A lysine ends the target's chain, just after a leucine and an isoleucine, and this short tail marks one edge of the site our binder faces. The target is a LysR substrate-binding domain-containing protein from Erysipelotrichales, and the binder is a 112-residue nanobody. Every structure and outcome here is a model's prediction, and none comes from an experiment.

Target: MNQLQDKYQLVINECEEFQIQDEINQKNCDLAIVRENSIDYKNYCSKVIAHDELVVVMSKNHHLANNKEIDFNDLQNESFLCMPKHTYIYQLFNELCLKYHFQPKIMMNARIESLIGSLQSNQGISLLMKKSLLVFNHPNLIYKSLKQPVFSNIVLLYKKSHQELINSLIK

Starting nanobody: EVQLVESGGGLVQAGGSLRLSCVASGITDDLNIMAWYRQPPGNERDWVATIFQRLILYADSVKGRFTVSRDNAKNTLYLQMNSLEPEDTATYYCWDLINQIWGQGTLVTVSS

Here is the predicted structure of the unmutated complex.
Amino acid sequence: MNQLQDKYQLVINECEEFQIQDEINQKNCDLAIVRENSIDYKNYCSKVIAHDELVVVMSKNHHLANNKEIDFNDLQNESFLCMPKHTYIYQLFNELCLKYHFQPKIMMNARIESLIGSLQSNQGISLLMKKSLLVFNHPNLIYKSLKQPVFSNIVLLYKKSHQELINSLIK
Amino acid sequence: EVQLVESGGGLVQAGGSLRLSCVASGITDDLNIMAWYRQPPGNERDWVATIFQRLILYADSVKGRFTVSRDNAKNTLYLQMNSLEPEDTATYYCWDLINQIWGQGTLVTVSS
């Protein structure tokens, strides 16, 4: 396939939802790769291109480390290390807490690099997307599936007018 | 564990060419969204190019000079850089968007 000579404005930002929403609302982009959400982007279609799973991340020395799976209700007394409050992953965590009438003890809200250090020192647990963990050195970390699995999809958003082009480029 | 390793960087004179490689290991999916980024000294990381299946997109500053290709049998992403300019001097990184993995980078220096 020849390289496209014409330019498409591509926005790739799975973690910065407010930036993507502005680009889409202003119709400044032809394609966007985002985590799936409930927002209806008028005149855009979506196609699932990957799946991800929310997992419980802890030190290998954490008292739950030997469990094969984690029941979310068993986490009520744990110390939580969370992503910043504006992130999708924090929103997902908060929704789970509300769903299970769960009042978490949150010790910090910080970028993932800071969370990793505190997790490795066994200072709490976190709920993170499994794919987000692949970039970090994790000598003392493990992750466990939830008994009540929570999945998040990564989707390609594209203008409805581009459907034929997308069909020809994406199998 | 998924890992990306860039190579092929080095010193080249303006007008020259280099071919960068990004070898992926541990990836079991048949398709990823892969990208090249670069970080000029003292500056933020800039997008260079993205490949997703048959879709290939380039930043304006490199269009016509750089070409991305992929060899799925070797799990390798390539960046062919032609007509290099001193402004192309940077550490070049490959990125797997789906798995959210960056490589360690390879330095390209373009001298006058």

Numbering runs sequentially along each chain, with no antibody scheme. The nanobody's CDR2 loop starts out against the target's Leu10, Ile49 and tail, while CDR3 reaches toward the target's Lys131, Leu134 and Val135. A script picks the substitutions, all in the binder. Each mutant is built on the best design so far and compared with it.

Q: Is p.Gln53Val harmful or helpful to the complex?

A: Harmful, the model predicts. The binder's Gln53 rests on target Ile170 and hydrogen-bonds to the backbone of Lys171. With valine, no reliable pose emerges. Its short, nonpolar side chain cannot form hydrogen bonds, which may cost CDR2 a hold on the tail.

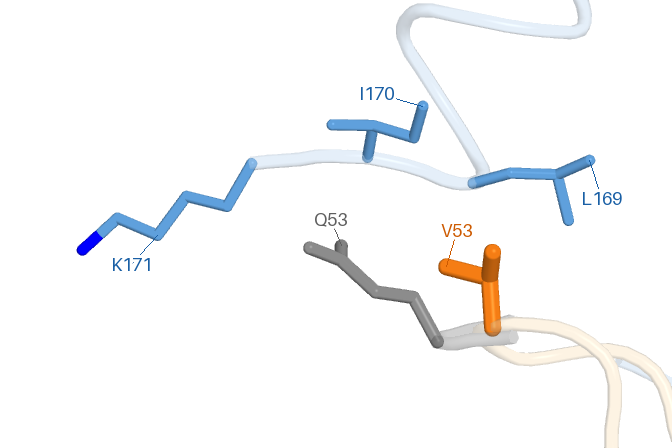
The p.Gln53Val substitution beside target Leu169, Ile170 and Lys171, with the old side chain gray, the new one orange and target residues blue. These views use one predicted model apiece and draw its polar contacts as dashes; some don't hold up in repeat predictions, and the text doesn't count them.

Q: Would p.Phe52Ala + p.Gln100Met be expected to raise or lower binding?

A: Lower it, most likely. The binder's Phe52 packs against target Ile49 and Ile170, while Gln100 only grazes Val135. The mutant cannot be placed with confidence. Losing a ring between two isoleucines is the likelier cause, though the substitutions are not separated here.

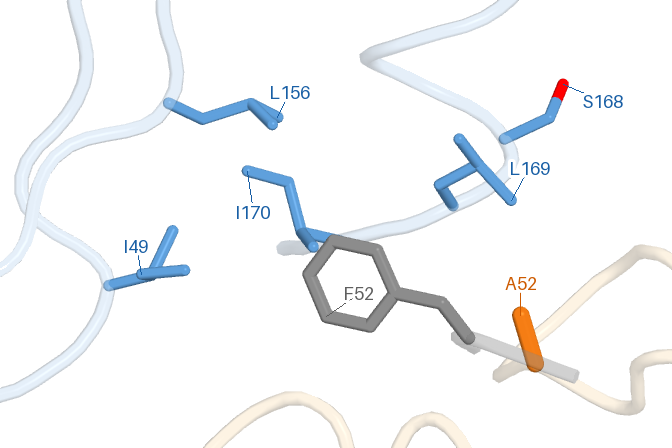
The p.Phe52Ala substitution near target Ile49, Leu156 and Ile170.

Q: Does p.Thr50Val + p.Asn99Leu disrupt association with the target?

A: No, predicted association improves, and both substitutions are kept. Val50 covers target Leu10 and Ile12 as threonine did, with a methyl replacing the hydroxyl. In CDR3, Leu99 gives up asparagine's hydrogen bond to target Lys131 and packs against that lysine and Leu134. Either change could help by matching nonpolar surfaces, since much of a lysine side chain is hydrocarbon.

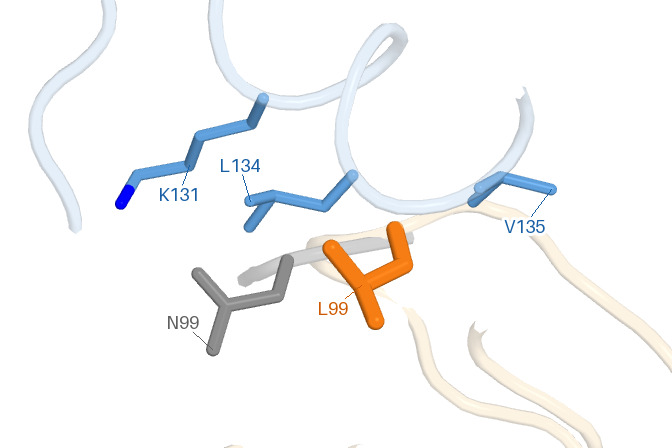
The p.Asn99Leu substitution beside target Lys131, Leu134 and Val135.

Q: Would p.Leu55Tyr leave the nanobody binding any differently?

A: Yes, far more weakly, by prediction. The binder's Leu55, in CDR2, now nestles against target Leu4 and Ile170. Tyrosine yields no trustworthy pose, perhaps because its rigid ring and hydroxyl fit poorly among these aliphatic neighbors.

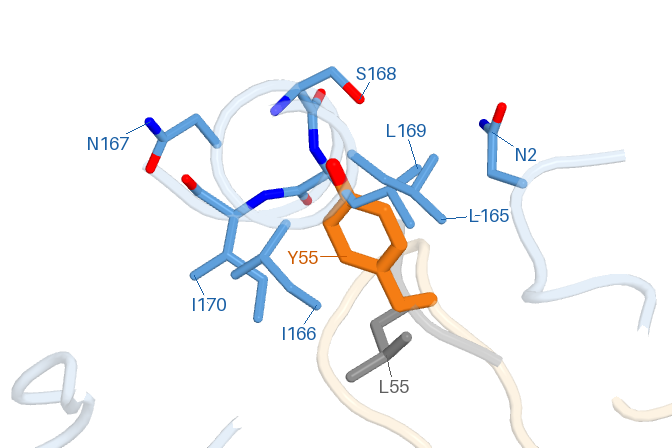
The p.Leu55Tyr substitution, overlaid on the earlier design's pose, near target Asn2, Leu169 and Ile170.

Q: What does p.Leu99Glu do to affinity?

A: It lowers predicted affinity sharply. A glutamate near target Lys131 might look like a salt bridge in waiting, but the model finds no convincing complex. The binder's Leu99 lies against both Lys131 and Leu134, so the cost may come from forcing a charge onto a nonpolar contact.

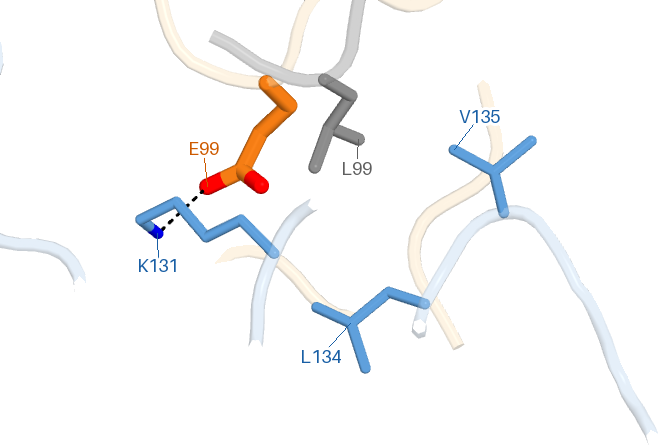
The p.Leu99Glu substitution beside target Lys131, Leu134 and Val135.

Q: Is p.Ile33Val + p.Leu57Ala harmful or helpful?

A: Neither; it is predicted to be roughly neutral, and is not kept. In CDR1, Val33 only brushes target Ile49, where isoleucine packed. In CDR2, Ala57 keeps target Leu10 but loses Leu31. New contacts elsewhere, including binder Leu55 with target Leu156, may offset the trimming.

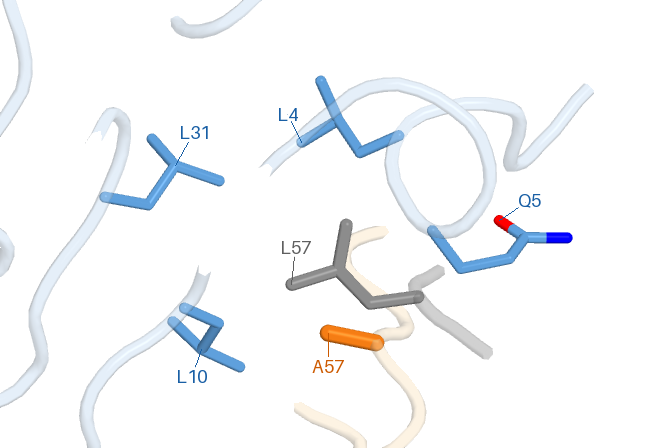
The p.Leu57Ala substitution near target Leu4, Leu10 and Leu31.

Q: Should we expect p.Leu55Trp to raise or lower binding?

A: Lower it, most likely by a lot. Leucine's contacts with target Leu4 and Ile170 give way to an uncertain pose. Tryptophan offers more hydrophobic surface, but together with the tyrosine result, this suggests that shape matters more here than sheer bulk.

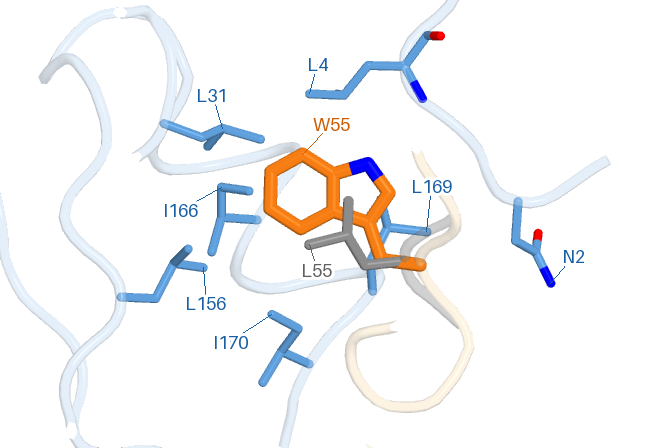
The p.Leu55Trp substitution, overlaid on the earlier design's pose, near target Leu4, Leu156 and Ile170.

Q: Does p.Ile33Leu + p.Leu99Val disrupt the association?

A: Yes, predicted association weakens. The binder's Leu33 still meets target Ile49, but Val99 trades target Lys131 and Leu134 for Val135. A backbone hydrogen bond between binder Arg54 and target Leu169 also disappears. Valine may lack leucine's reach, although both substitutions could contribute.

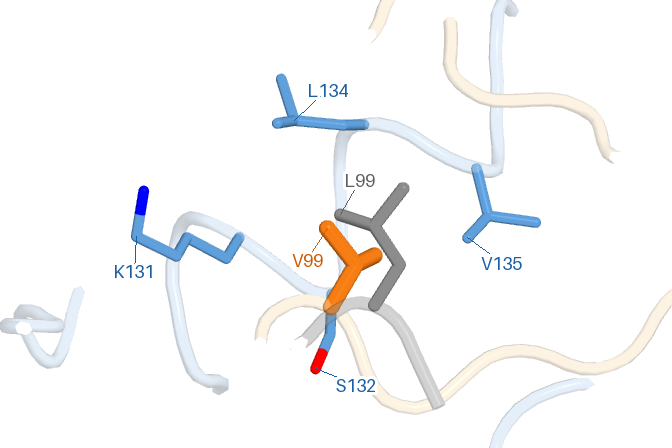
The p.Leu99Val substitution near target Lys131, Leu134 and Val135.

Q: Would p.Ile33Met + p.Leu55Phe + p.Ile56Gly change how the nanobody binds?

A: Yes, it is predicted to bind more weakly. Met33 adds a contact with target Ile170, Phe55 leaves Leu4 and Ile170 for Ser168 and Leu169, and Gly56, like the isoleucine before it, hardly engages. The pose shifts, and binder Phe52 loses target Ile49. Another ring at 55 is one suspect, and glycine's flexibility is a second.

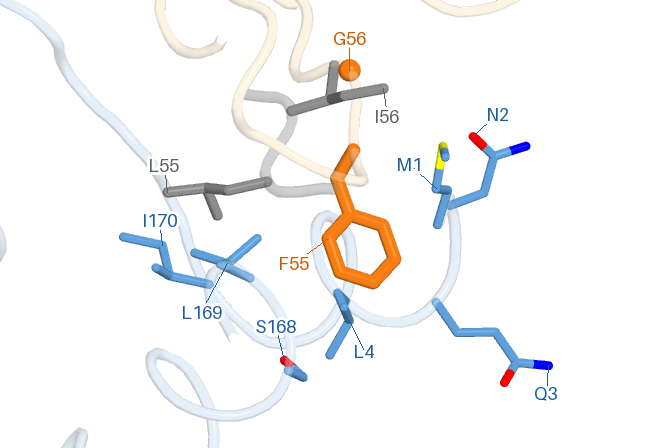
The p.Leu55Phe and p.Ile56Gly substitutions near target Leu4, Ser168, Leu169 and Ile170.

Q: What does p.Phe52Tyr + p.Leu97Phe do to affinity?

A: It raises predicted affinity, giving a new best design so far. Tyr52 preserves the ring against target Ile49 and Ile170. In CDR3, Phe97 keeps target Ile33 and exchanges Ile154 for Glu14 and Cys15. The broader side chain may cover this surface better, but the credit belongs to the pair.

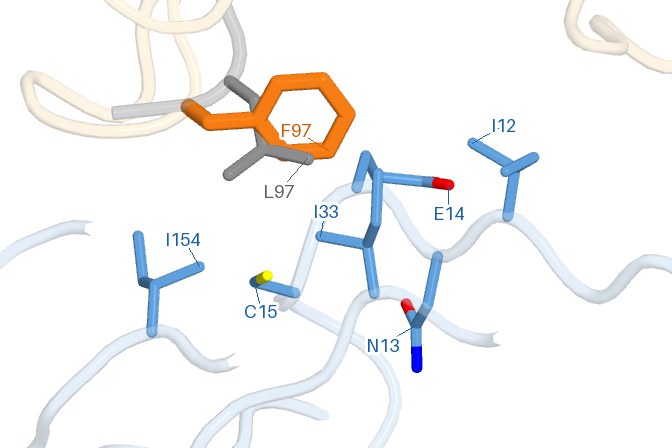
The p.Leu97Phe substitution among target Glu14, Cys15, Ile33 and Ile154.

Q: Is p.Arg54Ser + p.Phe97Asn harmful or helpful?

A: Very harmful, in the model. The binder's Arg54 packs on target Leu169 and pairs with it backbone to backbone, while Phe97 covers Glu14, Cys15 and Ile33. No dependable pose remains. Serine could still make the backbone bond in principle, so the lost ring may matter more.

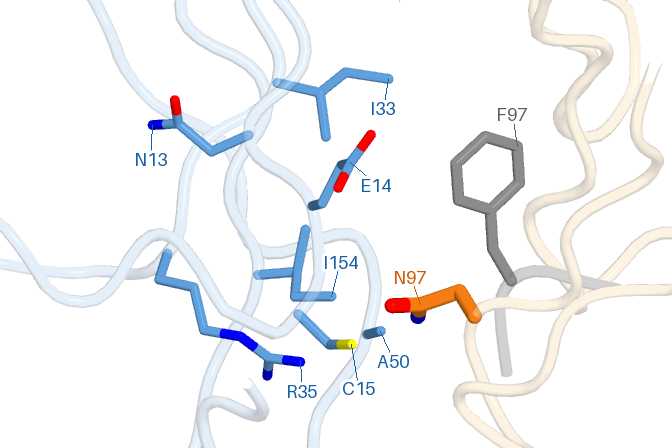
The p.Phe97Asn substitution near target Glu14, Cys15 and Ile33.

Q: Would p.Asn32Thr + p.Ile33Ser be expected to raise or lower binding?

A: Lower it, most likely. The binder's Asn32 only skims target Ile49, but its Ile33 packs against the target's Ile33 and Ile49. Neither replacement holds a lasting contact, and the pose moves. Small, polar serine plausibly makes a poor partner for two isoleucines.

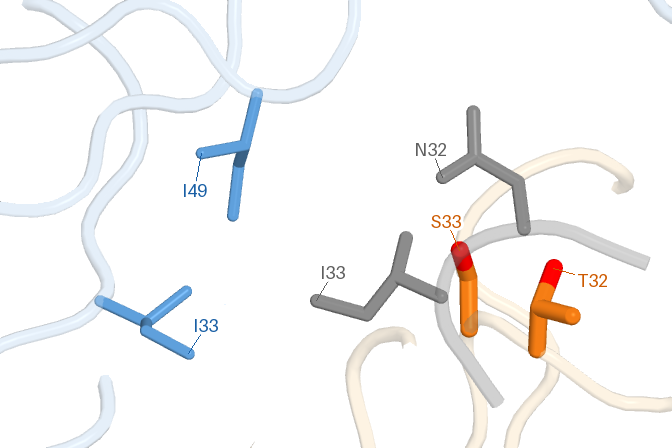
The p.Asn32Thr and p.Ile33Ser substitutions near target Ile33 and Ile49.

Q: Does p.Arg54Trp + p.Leu57Lys + p.Tyr58His disrupt the association?

A: Yes, severely, according to the prediction. The original CDR2 residues touch target Leu169 (from 54), Leu4 and Leu10 (from 57) and Gln3 (from 58). The mutant has no well-defined placement. A charge against two leucines or a bulky ring by the tail could each be responsible.

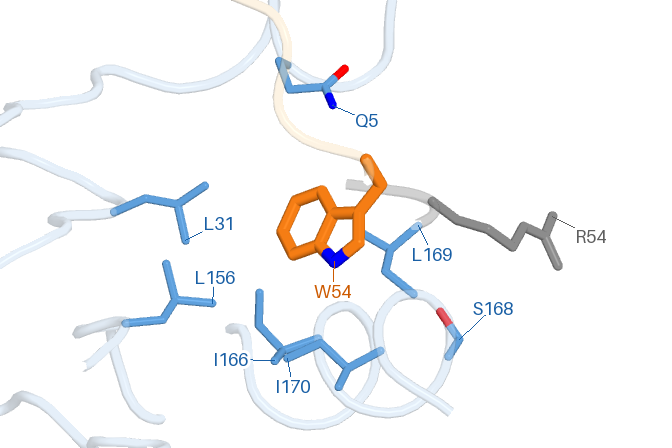
The p.Arg54Trp substitution near target Ser168, Leu169 and Ile170.

Q: Would p.Tyr52Trp + p.Leu55Val leave binding any different?

A: Yes, much weaker in the model. Trp52 adds target Leu156 to Ile49 and Ile170, while Val55 loses Leu156 and Ile170 and keeps only Leu169. The pose shifts, pulling binder Val50 off target Ile12 and Gln53 off Ile170. Enlarging one side chain apparently does not make up for shrinking its neighbor.

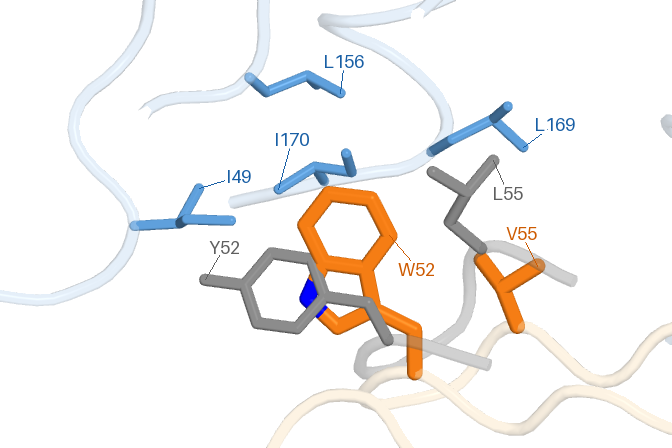
The p.Tyr52Trp and p.Leu55Val substitutions among target Ile49, Leu156, Leu169 and Ile170.

Q: What does p.Ile33Lys + p.Leu99Val do to affinity?

A: Predicted affinity drops steeply, and the pose becomes unreliable. The binder's Lys33 brings a charge to the spot facing target Ile33 and Ile49, while Val99 shortens the side chain that rested on Leu134. The earlier Val99 mutant kept a pose, which hints that lysine adds to the damage.

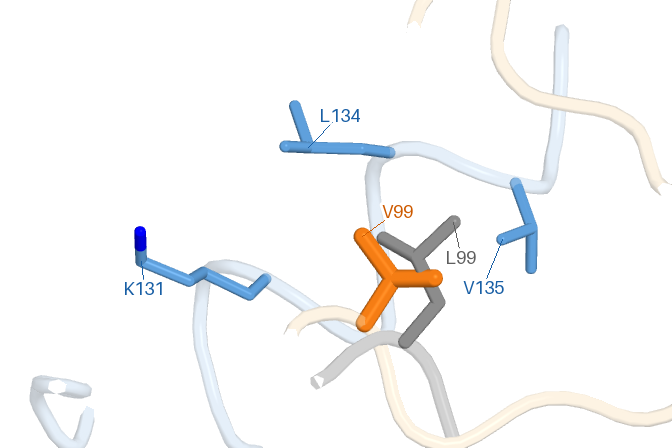
The p.Leu99Val substitution beside target Lys131, Leu134 and Val135.

Q: Is p.Tyr52Ser + p.Arg54Gly harmful or helpful?

A: Strongly harmful, by prediction, with no credible pose. Serine removes the ring against target Ile49 and Ile170, echoing the alanine mutant. Glycine removes the side chain beside target Leu169 and may loosen the backbone that pairs with it.

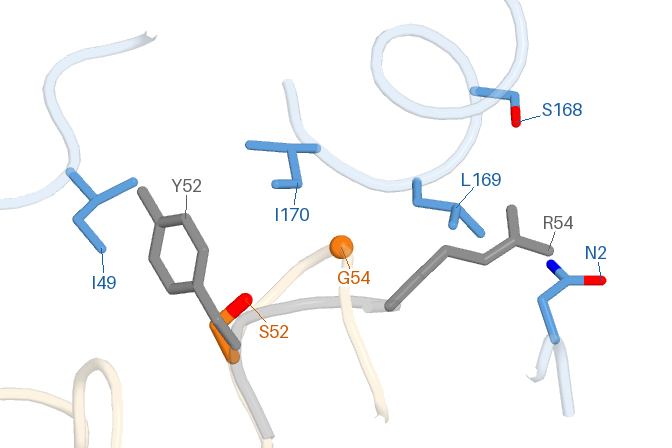
The p.Tyr52Ser and p.Arg54Gly substitutions, overlaid on the earlier design's pose, near target Ile49, Leu169 and Ile170.

Q: Would p.Gln100Met be expected to raise or lower binding?

A: Raise it, most likely, and it is carried forward. In CDR3, Gln100 brushes several target residues without settling, whereas Met100 packs on Glu16, Arg35 and Ile89. Flexible, nonpolar methionine probably lies well along their hydrocarbon portions. This also points to p.Phe52Ala as the problem in the earlier pairing, though the background has changed.

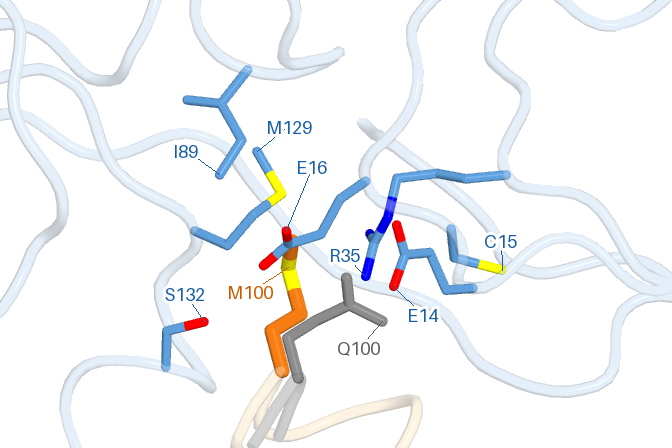
The p.Gln100Met substitution near target Glu16, Arg35 and Ile89.

Q: Does p.Leu31Asn + p.Arg54Asn + p.Ile98Val disrupt the association?

A: No, predicted association is stronger, and all three are kept. Binder position 31 has no stable contact before or after. Asn54 retains the packing and backbone pairing with target Leu169 but drops a hydrogen bond to Ser168. Val98 keeps target Lys131 and loses Ala50, while Met100 moves from Ile89 to Tyr88. These contacts do not clearly explain the gain, though removing a positive charge near target Lys171 might help.

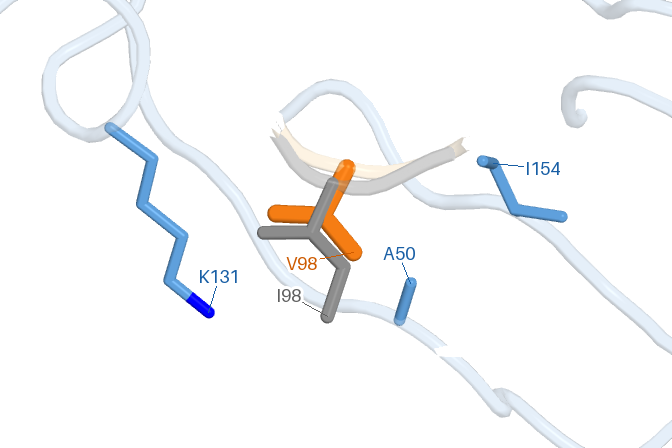
The p.Ile98Val substitution near target Ala50, Lys131 and Ile154.

That mutant is the best overall, with a confidently modelled interface and predicted binding far above the start. It carries p.Leu31Asn + p.Thr50Val + p.Phe52Tyr + p.Arg54Asn + p.Leu97Phe + p.Ile98Val + p.Asn99Leu + p.Gln100Met.

Final nanobody: EVQLVESGGGLVQAGGSLRLSCVASGITDDNNIMAWYRQPPGNERDWVAVIYQNLILYADSVKGRFTVSRDNAKNTLYLQMNSLEPEDTATYYCWDFVLMIWGQGTLVTVSS

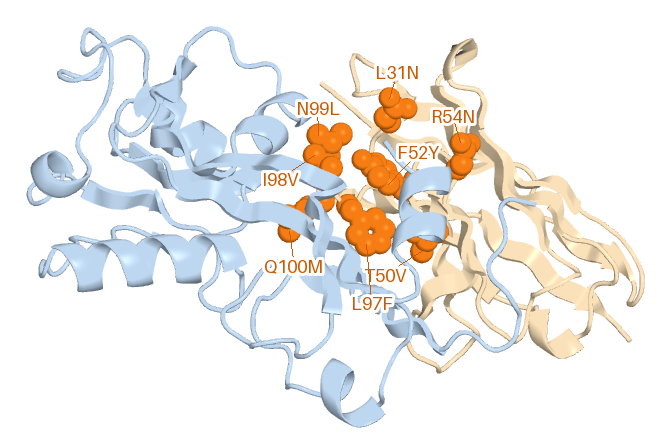
The whole final complex, with the target pale blue, the binder pale orange and side chains that differ from the start as orange spheres.

So what does this target want? The predictions favor fitted nonpolar packing, with hydrogen bonds to the target's backbone. In CDR2, that means valine at 50 against target Ile12, phenylalanine or tyrosine at 52 between Ile49 and Ile170, and leucine at 55 by Leu156 and Leu169. Gln53 and the backbone of Asn54 hold the target's tail, and in the final model Tyr52 also hydrogen-bonds to the backbone of target Ile49.

In CDR3, the predictions favor phenylalanine at 97 against target Glu14 and Ile154, valine or isoleucine at 98 by Lys131, leucine at 99 against Lys131 and Leu134, and methionine at 100 along Glu16 and Tyr88. Binder position 33 suits isoleucine or perhaps valine.

The clearest things to avoid are valine at 53, tyrosine or tryptophan at 55, and glutamate at 99. Combined substitutions also caution against small residues at 52, polar ones at 33 or 97, and lysine at 57. Even beside the target's charged residues, the model often prefers a nonpolar side chain that fits.